Tuning a minibinder against dihydroneopterin aldolase

The target was 7,8-dihydroneopterin aldolase from Chloroflexota.

Target sequence: MDKILIKNMRVNAIVGVYDYERTTPQNILINITLHTDTRRAAESDDLIDCINYDALSQKVRAHVKSAERFTVEALAEDIASLCLGESGVKKVRVRVEKPDALDFVDSVGVEIKRP

Starting binder: DREVRRLRKEQQKSSARENKYLRQAKAAKSKKARKRALKLAQAELKYFLKVFKKFMKARDRARARERGEPPPSQ

Predicted complex (target, then binder):
Amino acid sequence: MDKILIKNMRVNAIVGVYDYERTTPQNILINITLHTDTRRAAESDDLIDCINYDALSQKVRAHVKSAERFTVEALAEDIASLCLGESGVKKVRVRVEKPDALDFVDSVGVEIKRP
Amino acid sequence: DREVRRLRKEQQKSSARENKYLRQAKAAKSKKARKRALKLAQAELKYFLKVFKKFMKARDRARARERGEPPPSQ
Repeated sequence: MDKILIKNMRVNAIVGVYDYERTTPQNILINITLHTDTRRAAESDDLIDCINYDALSQKVRAHVKSAERFTVEALAEDIASLCLGESGVKKVRVRVEKPDALDFVDSVGVEIKRP
Repeated sequence: DREVRRLRKEQQKSSARENKYLRQAKAAKSKKARKRALKLAQAELKYFLKVFKKFMKARDRARARERGEPPPSQ
């Protein structure tokens, strides 16, 4: 199954359970792989047959900025659900990271596949 | 769950309408027509997110019922 990549989306947002996390936005790093069949879009060269990853990225960014989730797991689930709401998306892999959470670790986060 | 499936379908319809308006913007012959089409596409994006919020609530309620738990707080 073909893959569409949305790589290294950076969103400054509220995520986490600690008091300082509830009031101070942090950088959230998001990576999305959409599993779909791209043959129809390749054949037609028509935007209507393509996954609109620009619009999807805007939807994801807007949700992440407003959701204020307590866990990266819940946020990743939300993003996966957003992606599956787009016509033509069959499966999605979503990784959500807090690269600034621990100064002795490059990044912490979760990666999920849905369905 | 019927409500979850209904809201999923509504999301997909909104996504399709957004794509239609973006196609109109690409084909537009004037800056005015392009701007109007982009405005309509943006409205569908906002509507999609509104429906998605309802979808999350319906999904959470359905999952709680499946586990025999009380409904989550709204």

All structures here were computed, and every verdict on binding came from assessing those models rather than from measurement.

For the S15->Q + N19->D variant, predicted binding was far worse than for the starting design, which served as the first reference. On the binder's first helix, S15 had hydrogen-bonded to target E86, and N19 to target N52. The variant could not be placed reliably on the target. A longer side chain at 15 or a negative charge at 19 may have upset those bonds, but the effects could not be separated.

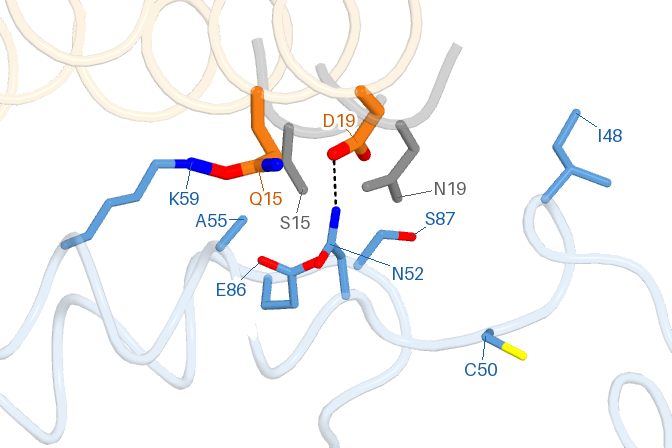
S15->Q + N19->D near target N52, K59 and E86, with old side chains in gray, new ones in orange and target residues in blue. Only one of the repeated predictions is pictured each time, with dashes for its possible hydrogen bonds; the discussion ignores those that don't recur across predictions.

Swapping in E18->A left the binder a weaker predicted partner. Binder E18, also on the first helix, had formed a salt bridge with target K59, and without it the binding position became uncertain. Alanine was probably too short to engage that lysine.

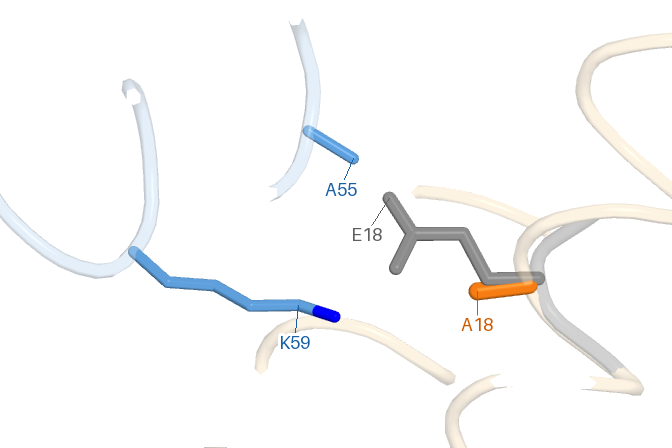
E18->A laid onto the earlier design's pose, near target A55 and K59.

When F48->W was applied, predicted binding dropped sharply. F48, on the binder's second helix, had rested against target K59, L82 and G85. No dependable model of the complex emerged with tryptophan, whose larger ring may not have fitted that space.

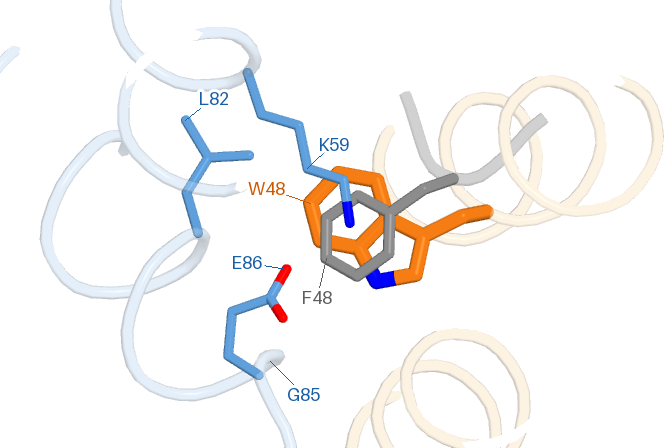
F48->W among target K59, L82, G85 and E86.

The R23->K variant bound about as well as the reference in the prediction. Either positive side chain reached from the first helix to form a salt bridge with target D46, so the reference kept its arginine.

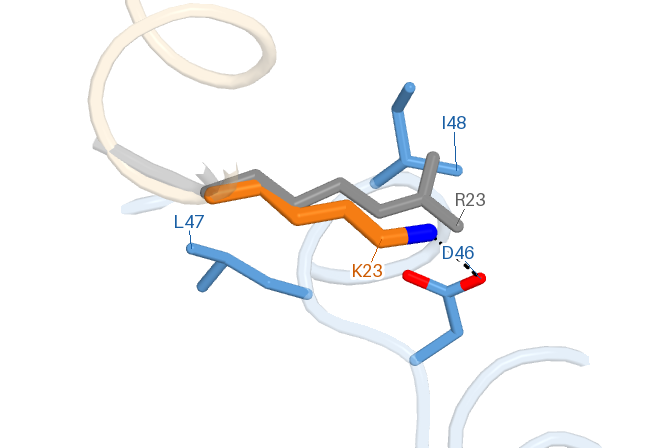
R23->K beside target D46, L47 and I48.

Swapping in L22->V + F52->Y weakened predicted binding. Binder L22 had only grazed target L47 and N52, while F52, on the second helix, had nestled against target H63, D78, S81 and L82. The variant had no trustworthy pose. Tyrosine's added hydroxyl may have been awkward in such close quarters, although the valine could also have been responsible.

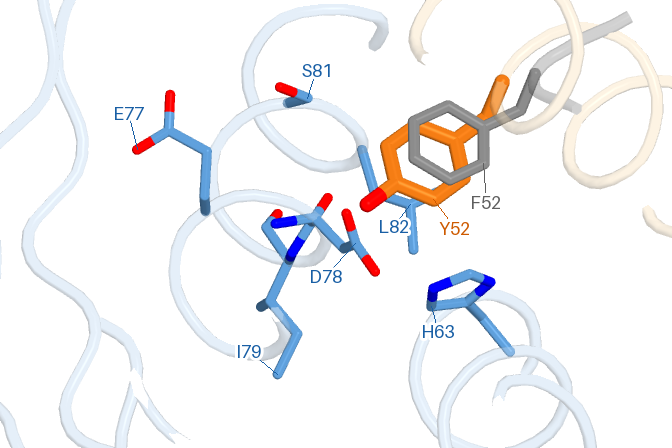
F52->Y laid onto the earlier design's pose, near target H63, D78, S81 and L82.

With A41->M applied, predicted binding went up, and this variant became the reference. The alanine on the second helix had made no consistent contact, and methionine just brushed target N52. Elsewhere, binder R8 gained a hydrogen bond to target S81 and binder K26 settled against target L47, while binder R59 lost its salt bridge to target D78. Methionine's slight touch hardly explained the gain, which may have come from a subtle adjustment of the whole interface.

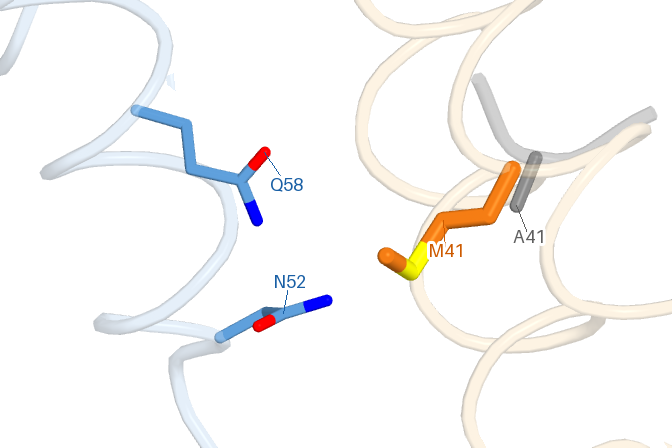
A41->M near target N52 and Q58.

For the M56->T variant, the modelled interface bound worse. Methionine had reached from the second helix to target H63, whereas the shorter threonine only skimmed target R69 and D78. Binder D60 gained a salt bridge to target R69, but binder R8 lost contacts with target S81, L84 and G85. In this pose, shortening residue 56 seemed to loosen the first helix's hold, so methionine stayed.

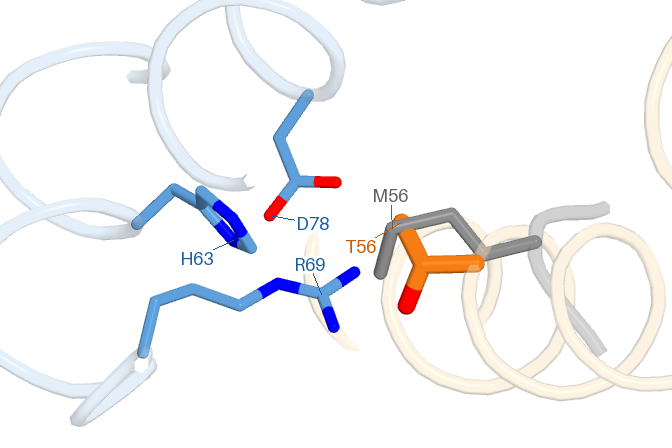
M56->T near target H63, R69 and D78.

Swapping in K26->R left an equally good predicted binder, and the reference stood. Both residues leaned from the first helix onto target L47, a contact that either long side chain could presumably supply.

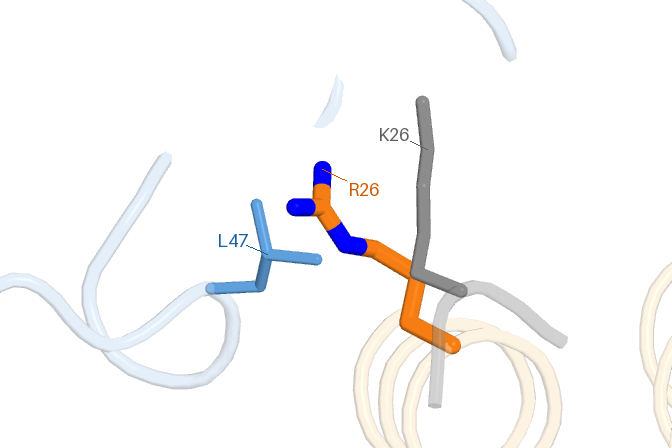
K26->R beside target L47.

When L49->K was applied, predicted binding went down. The leucine on the second helix had lain against target K59, but lysine found no lasting partner, and binder R8 lost its hydrogen bonds to target S81. Trading a greasy side chain for a positive one next to a target lysine was a plausible cause.

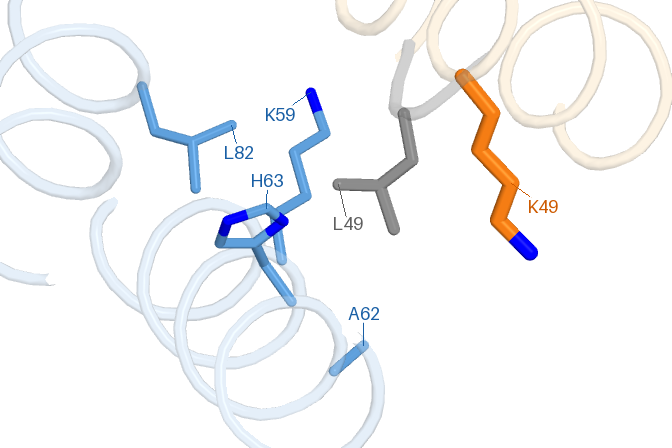
L49->K near target K59, A62, H63 and L82.

The M56->N variant was also predicted to bind worse. Asparagine hydrogen-bonded to target D78 but gave up the packing on target H63. Binder R8 again lost a hydrogen bond to target S81, and binder F48 lost touch with target E86. In this pose, the new polar contact apparently did not make up for the losses.

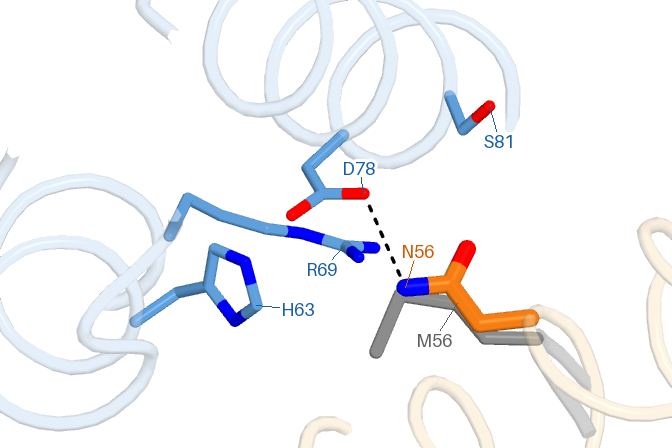
M56->N near target H63, R69, D78 and S81.

Swapping in Q11->W + L22->N made a stronger predicted binder, and both first-helix mutations were carried forward. Q11 had touched only target G85, while tryptophan spread over target S81, L82 and G85. Glycine has no side chain, so it likely left room for a broad ring to lie flat. At binder position 22, a glancing contact with target N52 became a hydrogen bond, with added packing on target A55.

The binder also shifted on the target. Its S15 now hydrogen-bonded to target K59, and its R8 let go of target S81 and L84. Neither mutation was tested alone, so the credit belonged to the pair.

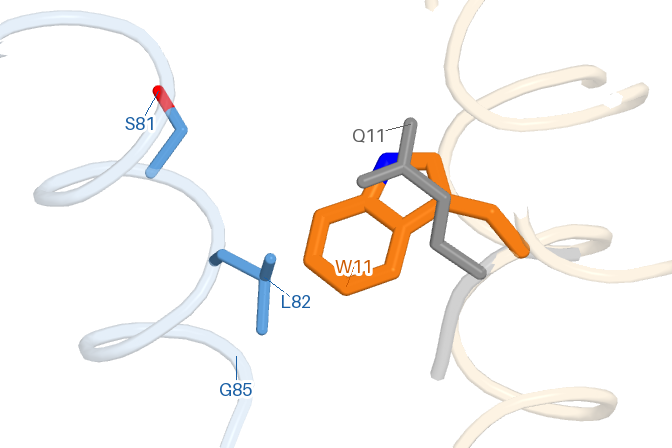
Q11->W against target S81, L82 and G85, with the old binder laid onto the new pose.

With K26->R applied to this new reference, predicted binding stayed about flat. After the shift, binder K26 had packed against target D54 and formed a salt bridge with it. Arginine made only faint contacts, but binder N22 picked up a hydrogen bond to D54, perhaps compensating. Lysine was retained.

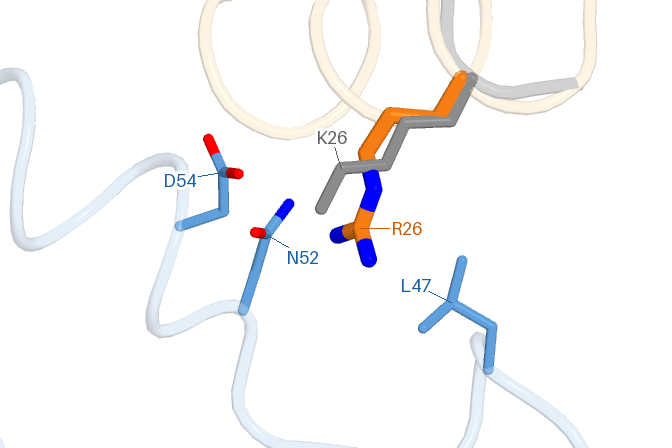
K26->R near target L47, N52 and D54.

For the N22->S + L40->E variant, predicted binding was much the same, so neither mutation was kept. Serine lost the hydrogen bond to target N52 and barely reached target A55. Position 40, on the second helix, made no stable contact with either side chain. This hinted that N22 was dispensable and that W11 mattered more, unless the glutamate had masked a loss.

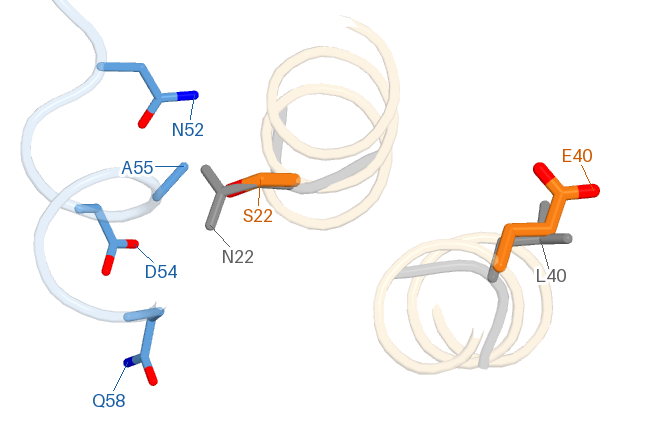
N22->S + L40->E near target N52, D54, A55 and Q58.

Swapping in L49->F left a far weaker predicted binder. Leucine now sat against target A62 and H63, and phenylalanine kept those contacts while adding target K59. However, binder S15 lost its packing on K59, and binder N19 lost hydrogen bonds to target N52 and K59. The bulkier ring seemed to gain local contact at the expense of the first helix.

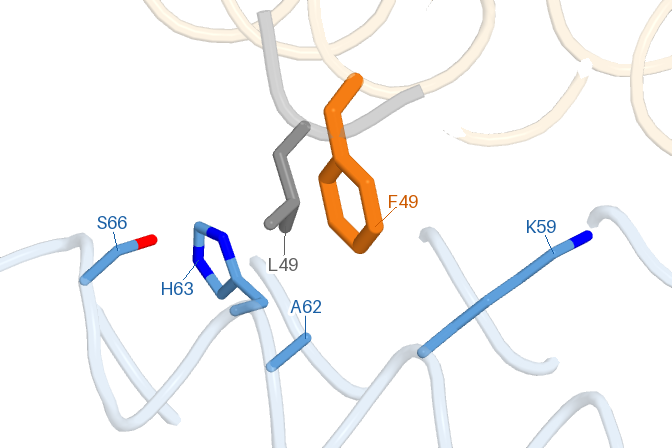
L49->F near target K59, A62, H63 and S66.

When M56->T was applied to the current reference, predicted binding rose, and threonine was adopted. Methionine had touched target H63 and D78, while threonine packed on D78 alone. The binder's tail residue Q74 gained contact with target F70, and binder S15 lost its hydrogen bond to target E86. The same mutation had hurt earlier, when it cost R8 its hold. With W11 now covering that patch, the shifted binder may have been free to benefit from a smaller residue at 56.

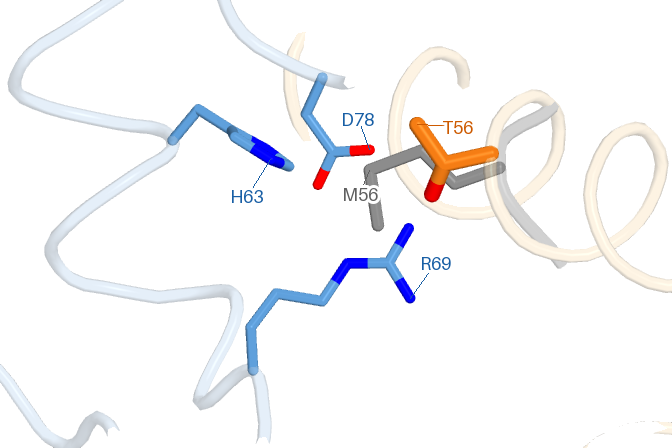
M56->T beside target H63, R69 and D78.

For the E18->I variant, the predicted interface bound better, giving a new reference. Isoleucine replaced the salt bridge to target K59 with packing on the same residue. Binder S15 added a backbone hydrogen bond to K59, and binder M41 came to rest on target A55 and Q58. Lysine has a long hydrocarbon stem beneath its charge, which isoleucine could plausibly cover. Together with the earlier alanine result, this suggested that position 18 needed enough bulk to reach K59, but not necessarily a charge.

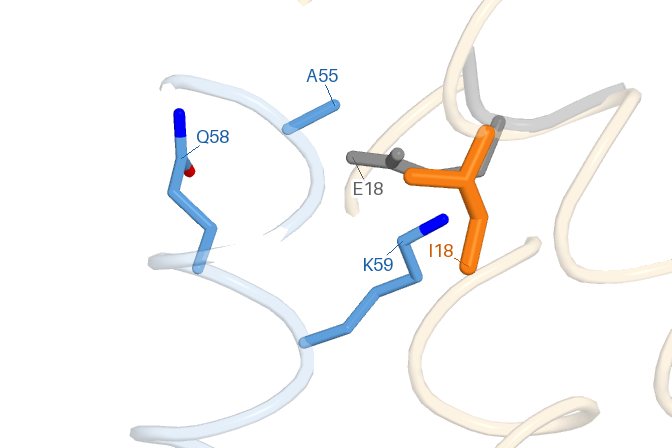
E18->I near target A55, Q58 and K59.

Swapping in L49->F on this background weakened predicted binding. The ring kept target A62 but traded H63 for S66, and neighboring binder L45 moved off A62 toward target Q58. New hydrogen bonds elsewhere did not rescue it. Phenylalanine again appeared too bulky to sit here without disturbing other contacts, so leucine remained.

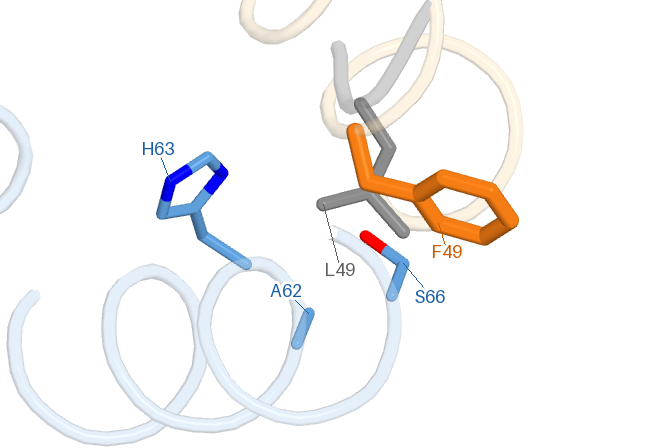
L49->F near target A62, H63 and S66.

The best design overall carried Q11->W + E18->I + L22->N + A41->M + M56->T. It had a confidently modelled interface and was predicted to bind far better than the start.

Final binder: DREVRRLRKEWQKSSARINKYNRQAKAAKSKKARKRALKLMQAELKYFLKVFKKFTKARDRARARERGEPPPSQ

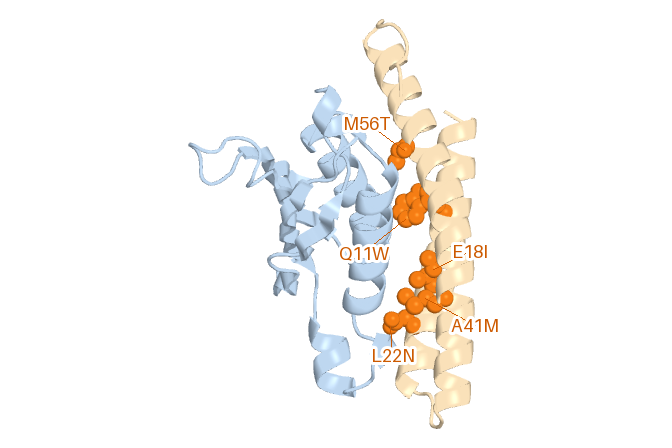
The whole final complex, with the target in pale blue, the binder in pale orange and side chains that differ from the start as orange spheres.

For this target, the predictions favored a closely fitted hydrophobic face along the helices bearing K59, A62, H63 and L82. Binder L45, F48, L49 and F52 formed its core, with leucine preferred at 49 and phenylalanine at 48. Around it, they favored a broad aromatic ring at binder position 11 over target G85, a branched hydrophobic residue at 18 against target K59, and methionine at 41 near target A55 and Q58. Threonine at 56 was favored only after the pose had shifted.

Polar contacts completed the modelled interface. Binder S15 and N19 hydrogen-bonded to target K59, while binder N22 and K26 met target D54 and seemed more forgiving of change. Binder R59, D60 and R63 paired with target D78, R69 and E77, respectively, though they were never mutated. The predictions argued against larger side chains at 48 or 49, lysine at 49 and alanine at 18, and, less conclusively because they were tested in pairs, against Q15, D19, V22 and Y52.